The starting design was a 70-residue minibinder directed at a bacterial DUF5615 family PIN-like protein.

Target sequence: MRFLLDESADARLGFHMRSLGHDVAAIAVDFPASLADPEVLAIAHREHRILITDDRHFGELVFVRLHPHSSVIYLRLGKHAELPTKIGRLDHVLTHFADRLDQFLVVTRERVRVGGLAEE

Starting design: GMTKEEVLREMAKLMEKAAEAAKKDPEFAGDYVMLYNITKEIREKVEENFEKKEGERLLKILINVVSLFI

Co-folded model of the target and the binder:
Amino acid sequence: MRFLLDESADARLGFHMRSLGHDVAAIAVDFPASLADPEVLAIAHREHRILITDDRHFGELVFVRLHPHSSVIYLRLGKHAELPTKIGRLDHVLTHFADRLDQFLVVTRERVRVGGLAEE
Amino acid sequence: GMTKEEVLREMAKLMEKAAEAAKKDPEFAGDYVMLYNITKEIREKVEENFEKKEGERLLKILINVVSLFI
């Protein structure tokens, strides 16, 4: 699958995802510095990449500002989250929510919520 | 349909629910601040210029977004 890691996301998730055979681009490494969130979202959409982010601002852009968007995986795991937890939650999403990876997903330690209805 | 006052009342109820969730979940507190500011902006639009279909649409958007992030 094709992913884009936002600067807010743990870059070590990129190494994990690439080890599984995924095509992962990272804003921090593969793009000019200082990209604004709307530019990041536009890149993900244009390049057909699933955006992985810890930044809640993408929710505002998608649902309130109605920016065109790819799939977004918003990780709300907390500042105490260790890498195995982040990997475990991301793997869970890719295994059990694969048919919803065209939507906005909010991932907490306990659940995954899917934001499809706001797009009617 | 809903009146202006009914739409504004439902938006207030929604934010009370979100505020209670923010007390219980520190990780949600940042999302709550975002949702509060979004809701304030939308309520100001409804107060300035209420059209029944648009007010109901905005309320539906808020319900969906808040429920997604709680």

All structures and effects on binding described here were computed rather than measured.

The binder sat on the target through its second and third helices. On helix 2, D31 formed salt bridges with target R56 and R76 and hydrogen-bonded to target Y74. Further along, M34 lay against target R56, I38 covered target E60 and V64, and E41 paired with target R65. On helix 3, V65, L68 and F69 met a largely hydrophobic patch that included the target's F63, Y74, F104 and V106.

According to the prediction, I38V made the binder worse at holding the target. Valine lacks a methyl group of the isoleucine that had reached target E60 and V64. The variant could not be placed with confidence, so lost packing is only a plausible cause.

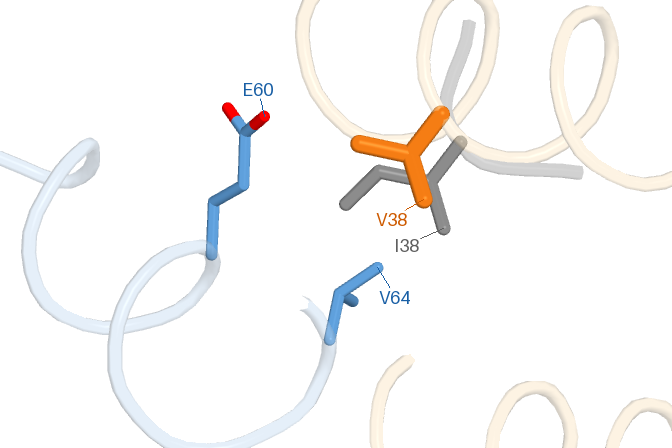
I38V beside target E60 and V64, with the old side chain gray, the new one orange and target residues blue. Throughout, dashed lines are the polar contacts of just the one model drawn; the text counts only contacts that most of the models share.

After D31E/N64E, the binder was modelled to hold on about as tightly as the starting design. The longer E31 kept its links to target R76 and Y74 but gave up the salt bridge to target R56. On helix 3, E64 gained a hydrogen bond to the backbone of target G116. These changes may have offset each other, and neither mutation was kept.

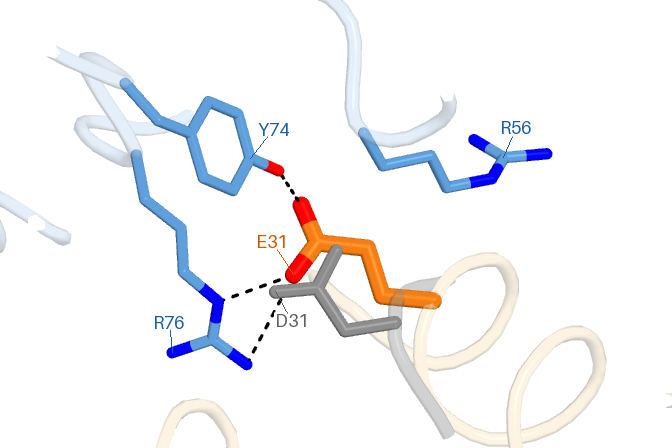
D31E with target R56, Y74 and R76.

For the D31Y variant, the predicted affinity declined sharply. No reliable pose emerged. A bulky, neutral ring probably could not stand in for a compact carboxylate between the positive charges of target R56 and R76.

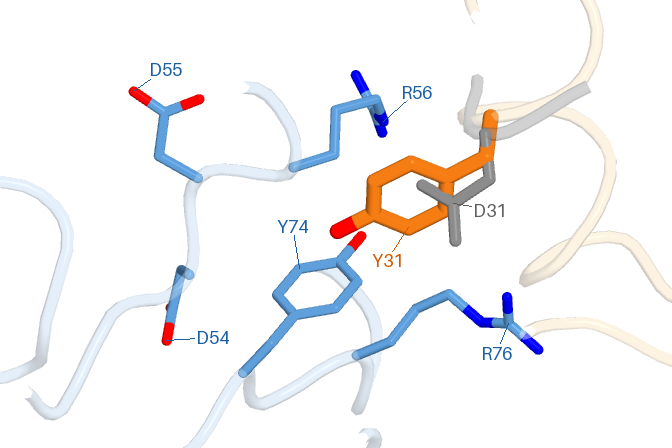
D31Y laid onto the earlier design's pose, among target D54, D55, R56, Y74 and R76.

L68E was expected to weaken binding greatly. Near the end of helix 3, the leucine had nestled against target F63, V106 and the strand from R113 to G115. The variant's placement was uncertain, as might follow from forcing a charge into a mostly nonpolar site.

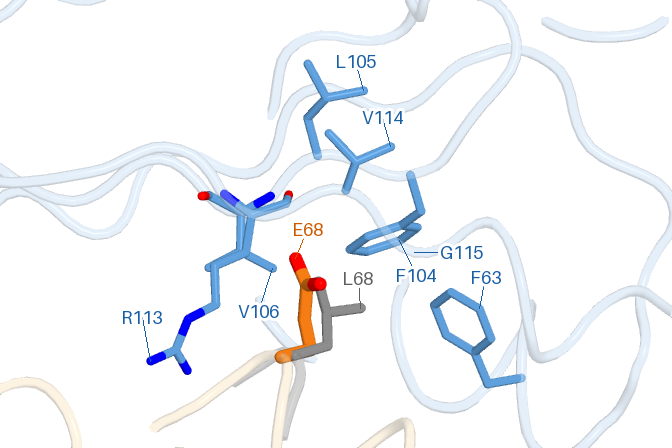
L68E laid onto the earlier design's pose, with target F63, F104 to V106 and R113 to G115.

The prediction was that I70N made the binder far better at holding the target. This C-terminal residue hydrogen-bonded through its backbone to target R111 both before and after. The only new contact put binder K45 near the like charge of target R65, so the contacts did not explain the gain. I70N became the best design so far and the base for further mutations.

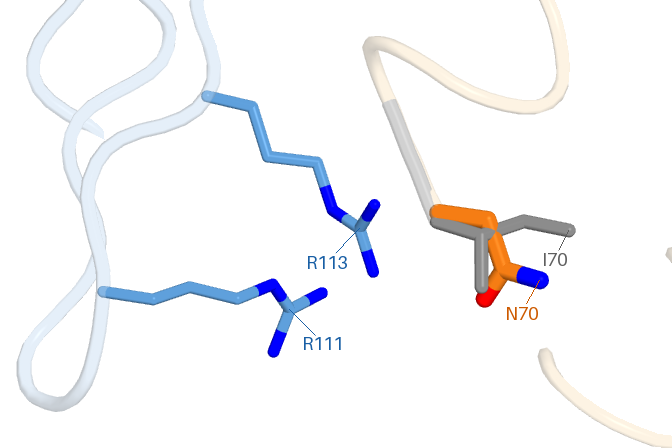
I70N beside target R111 and R113.

With E27W/D31Y, the modelled hold was far looser than that of the best design so far. Binder E27, in the loop before helix 2, had rested on target R76 and G78, and the variant had no dependable pose. D31Y alone had already been very damaging, so little could be learned about the tryptophan.

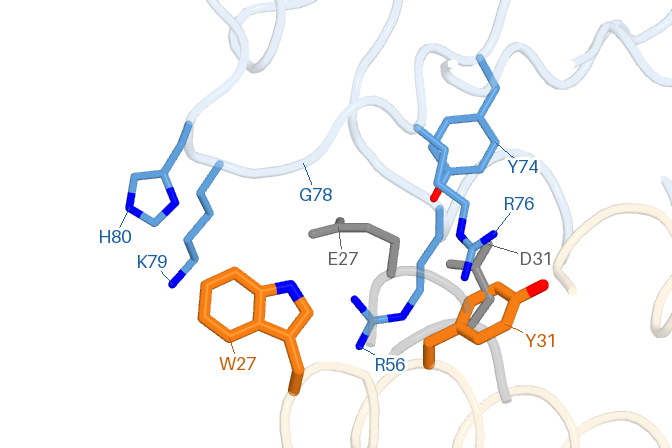
E27W/D31Y with target R56, Y74, R76, G78, K79 and H80.

For V65F, the computed affinity fell steeply. Valine had packed against target F63, whereas the phenylalanine met target G59 instead. The ring may have been too large to occupy the same spot.

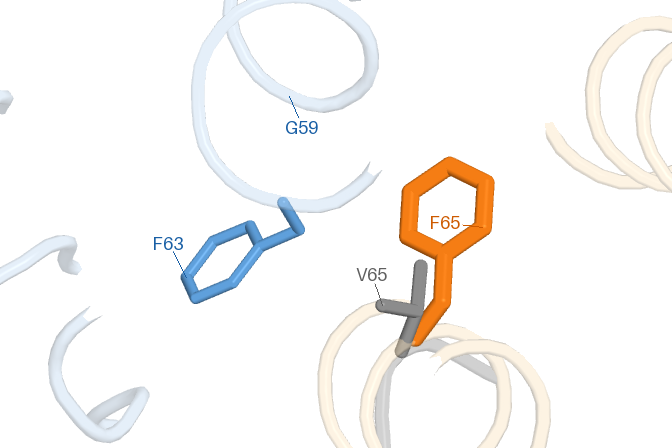
V65F with target G59 and F63.

K60A was expected to weaken binding considerably. Neither side chain at this helix 3 position touched the target consistently. Elsewhere, binder D31 stopped packing on target Y74 and binder F69 on target V106. Any effect was presumably indirect, and the contacts offered no clear cause.

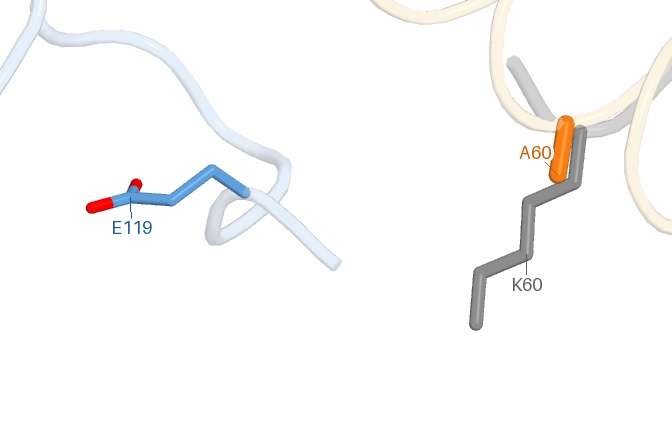
K60A with target E119.

According to the prediction, I38F/L68I left the binder much worse at holding the target. F38 kept contact with target V64 but not E60, while I68 lost the leucine's reach to target F104, R113 and V114. Both sites stayed hydrophobic, which suggests that shape mattered, although the loss could not be assigned to either mutation.

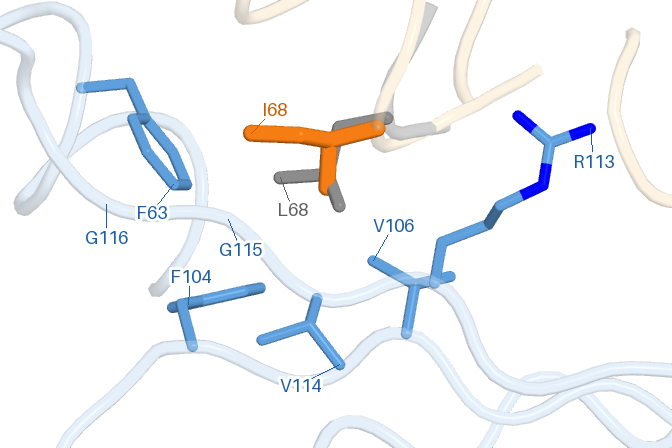
L68I with target F63, F104, V106 and R113 to G116.

After F69Y, the binder was predicted to hold on more tightly than the best design so far. The tyrosine still packed on target G59 and Y74 and kept the backbone hydrogen bond to target R76. It left target F104 and V106 but gained hydrogen bonds to the backbone of target R56 and G59. The added hydroxyl probably anchored the ring, and F69Y was carried forward.

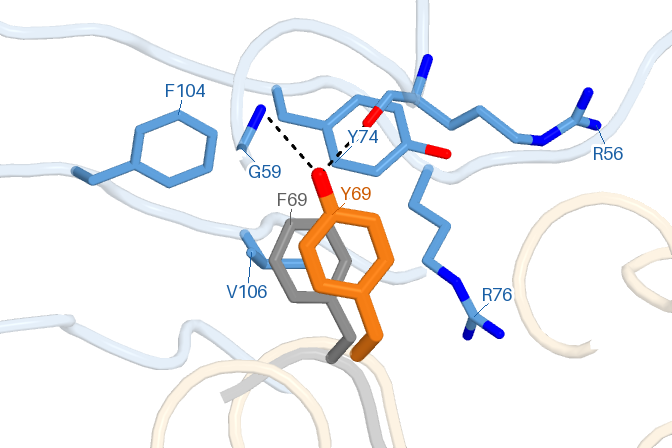
F69Y with target R56, G59, Y74, R76, F104 and V106.

For the E27D variant, the predicted affinity held steady. Glutamate had touched target G78, while the shorter aspartate made no lasting contact. That loop contact apparently contributed little, and the mutation was not retained.

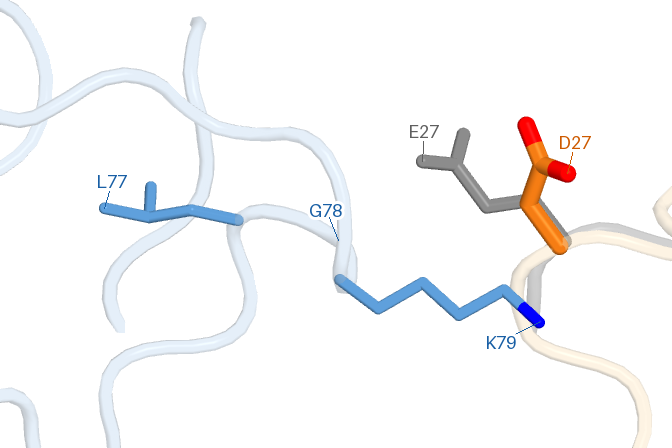
E27D beside target L77, G78 and K79.

M34S/N64L was expected to weaken binding severely. Methionine had lain across target R56 and H57, while the asparagine had only grazed target F63 and G116. Losing the long side chain was the likelier cause, but with no trustworthy pose and a second mutation present, this remained tentative.

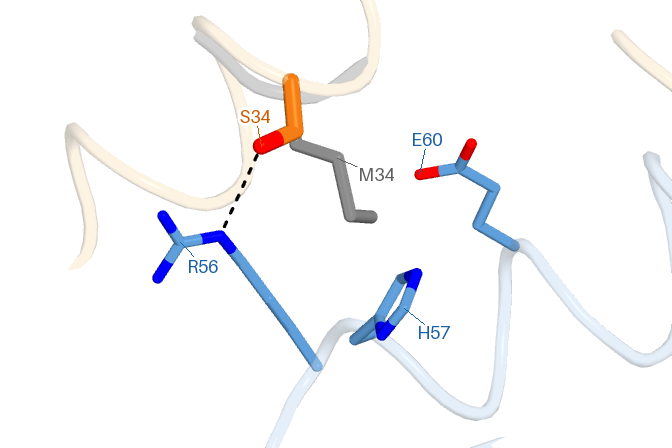
M34S with target R56, H57 and E60.

In the prediction, K52Q/V65L made the binder better at holding the target. Binder position 52 had no stable contact before or after, and L65 packed on target F63 as valine had. Leucine may have fitted that surface more snugly, but neither mutation was tested alone. Both joined the best design so far.

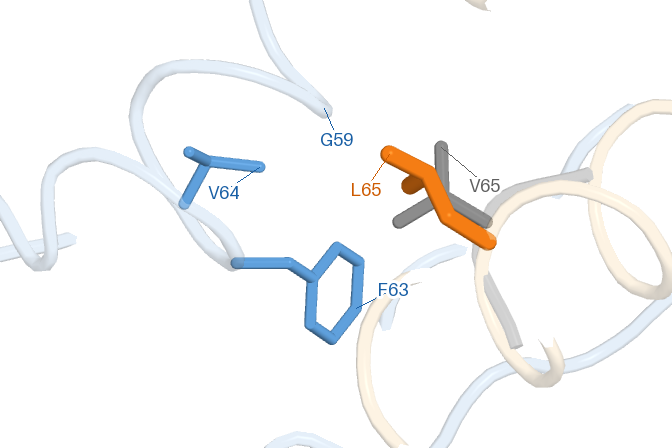
V65L with target G59, F63 and V64.

After D31E on its own, the modelled hold was looser than that of the best design so far. Glutamate again kept its bonds to target R76 and Y74 and lost the salt bridge to target R56. Binder L65 also came off target F63. Aspartate's length seemed better suited to bridging the arginines, and the earlier even result may have reflected N64E or the different background.

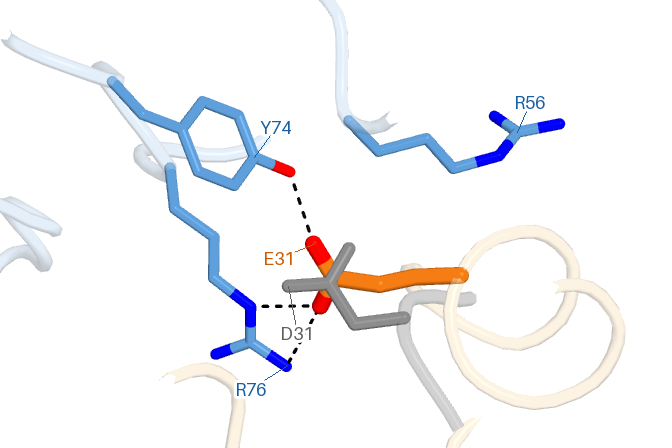
D31E with target R56, Y74 and R76.

For M34S alone, the computed affinity dropped sharply. Serine scarcely reached target R56 and lost target H57, and binder Y69 no longer hydrogen-bonded to target G59. This supported the view that methionine supplied important packing, and the mutation could by itself account for the earlier M34S/N64L result.

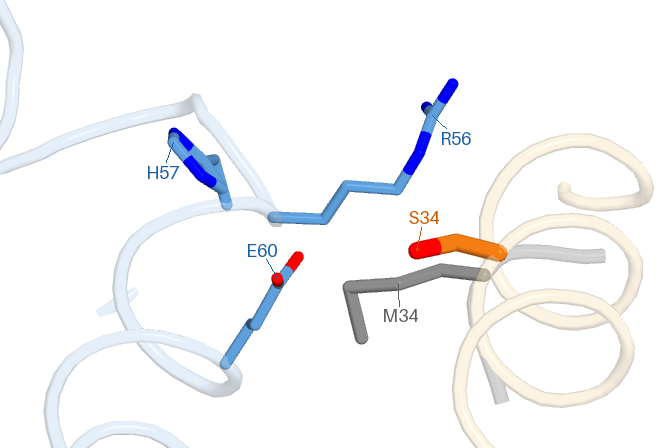
M34S with target R56, H57 and E60.

G30V/N70D was expected to weaken binding greatly. On helix 2, V30 packed against target R56, which glycine had only brushed, while D70 kept the backbone hydrogen bonds to target R111 and R113. Binder L65 lost target F63, and binder D31 lost its packing on target Y74. Valine may have crowded the site, but the effects of the two mutations could not be separated.

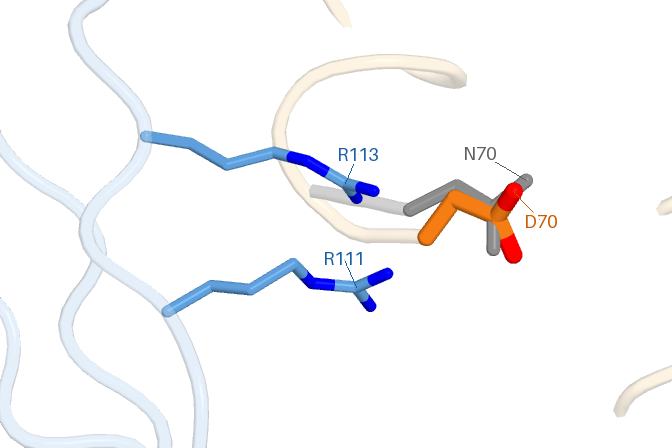
N70D beside target R111 and R113.

According to the prediction, L65E made the binder far worse at holding the target. The variant could not be positioned reliably. A carboxylate was probably a poor partner for the nonpolar ring of target F63, which leucine had covered.

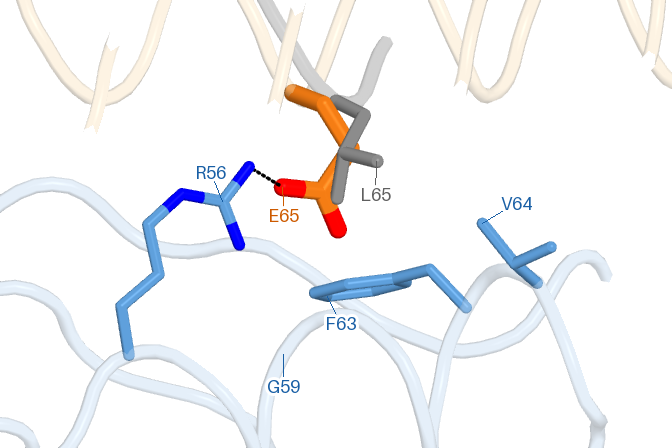
L65E with target R56, G59, F63 and V64.

After S67E, the binder was predicted to hold on about as tightly as the best design so far. Both side chains at this helix 3 position made only glancing contact with target R113. No salt bridge formed despite the opposite charges, and the mutation was not adopted.

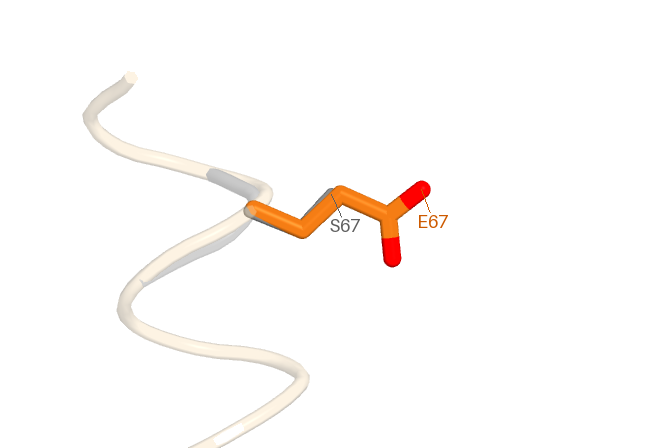
S67E, with no target residue close enough to be drawn.

The best design overall carried K52Q/V65L/F69Y/I70N. It had a confidently modelled interface and was predicted to bind far better than the starting design.

Final design: GMTKEEVLREMAKLMEKAAEAAKKDPEFAGDYVMLYNITKEIREKVEENFEQKEGERLLKILINLVSLYN

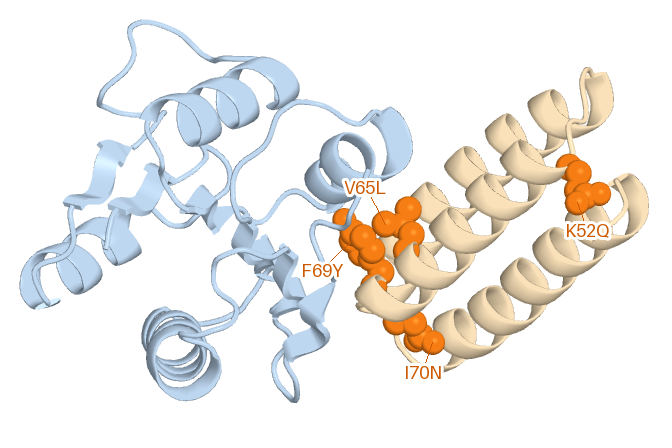
The whole final complex, with the target pale blue, the binder pale orange and side chains that differ from the start shown as orange spheres.

For this target, the predictions favored a short acidic side chain framed by closely fitted hydrophobic ones. Binder position 31 did best as aspartate, joining target R56, R76 and Y74; glutamate was at most equal and tyrosine much poorer. Position 34 needed methionine's reach across target R56 and H57, and position 38 preferred isoleucine over target E60 and V64.

On helix 3, the predictions favored a medium aliphatic residue at binder position 65 against target F63, leucine at 68 against target F63, F104, V106 and the adjoining strand, and tyrosine at 69 to bond with the target backbone. Asparagine at 70 and lysine at 60 were preferred for reasons the contacts left unclear, while 27 and 67 tolerated the changes tried singly. The changes to avoid were acidic residues at 65 or 68, aromatic rings at 31 or 65, and shorter side chains at 34 or 38.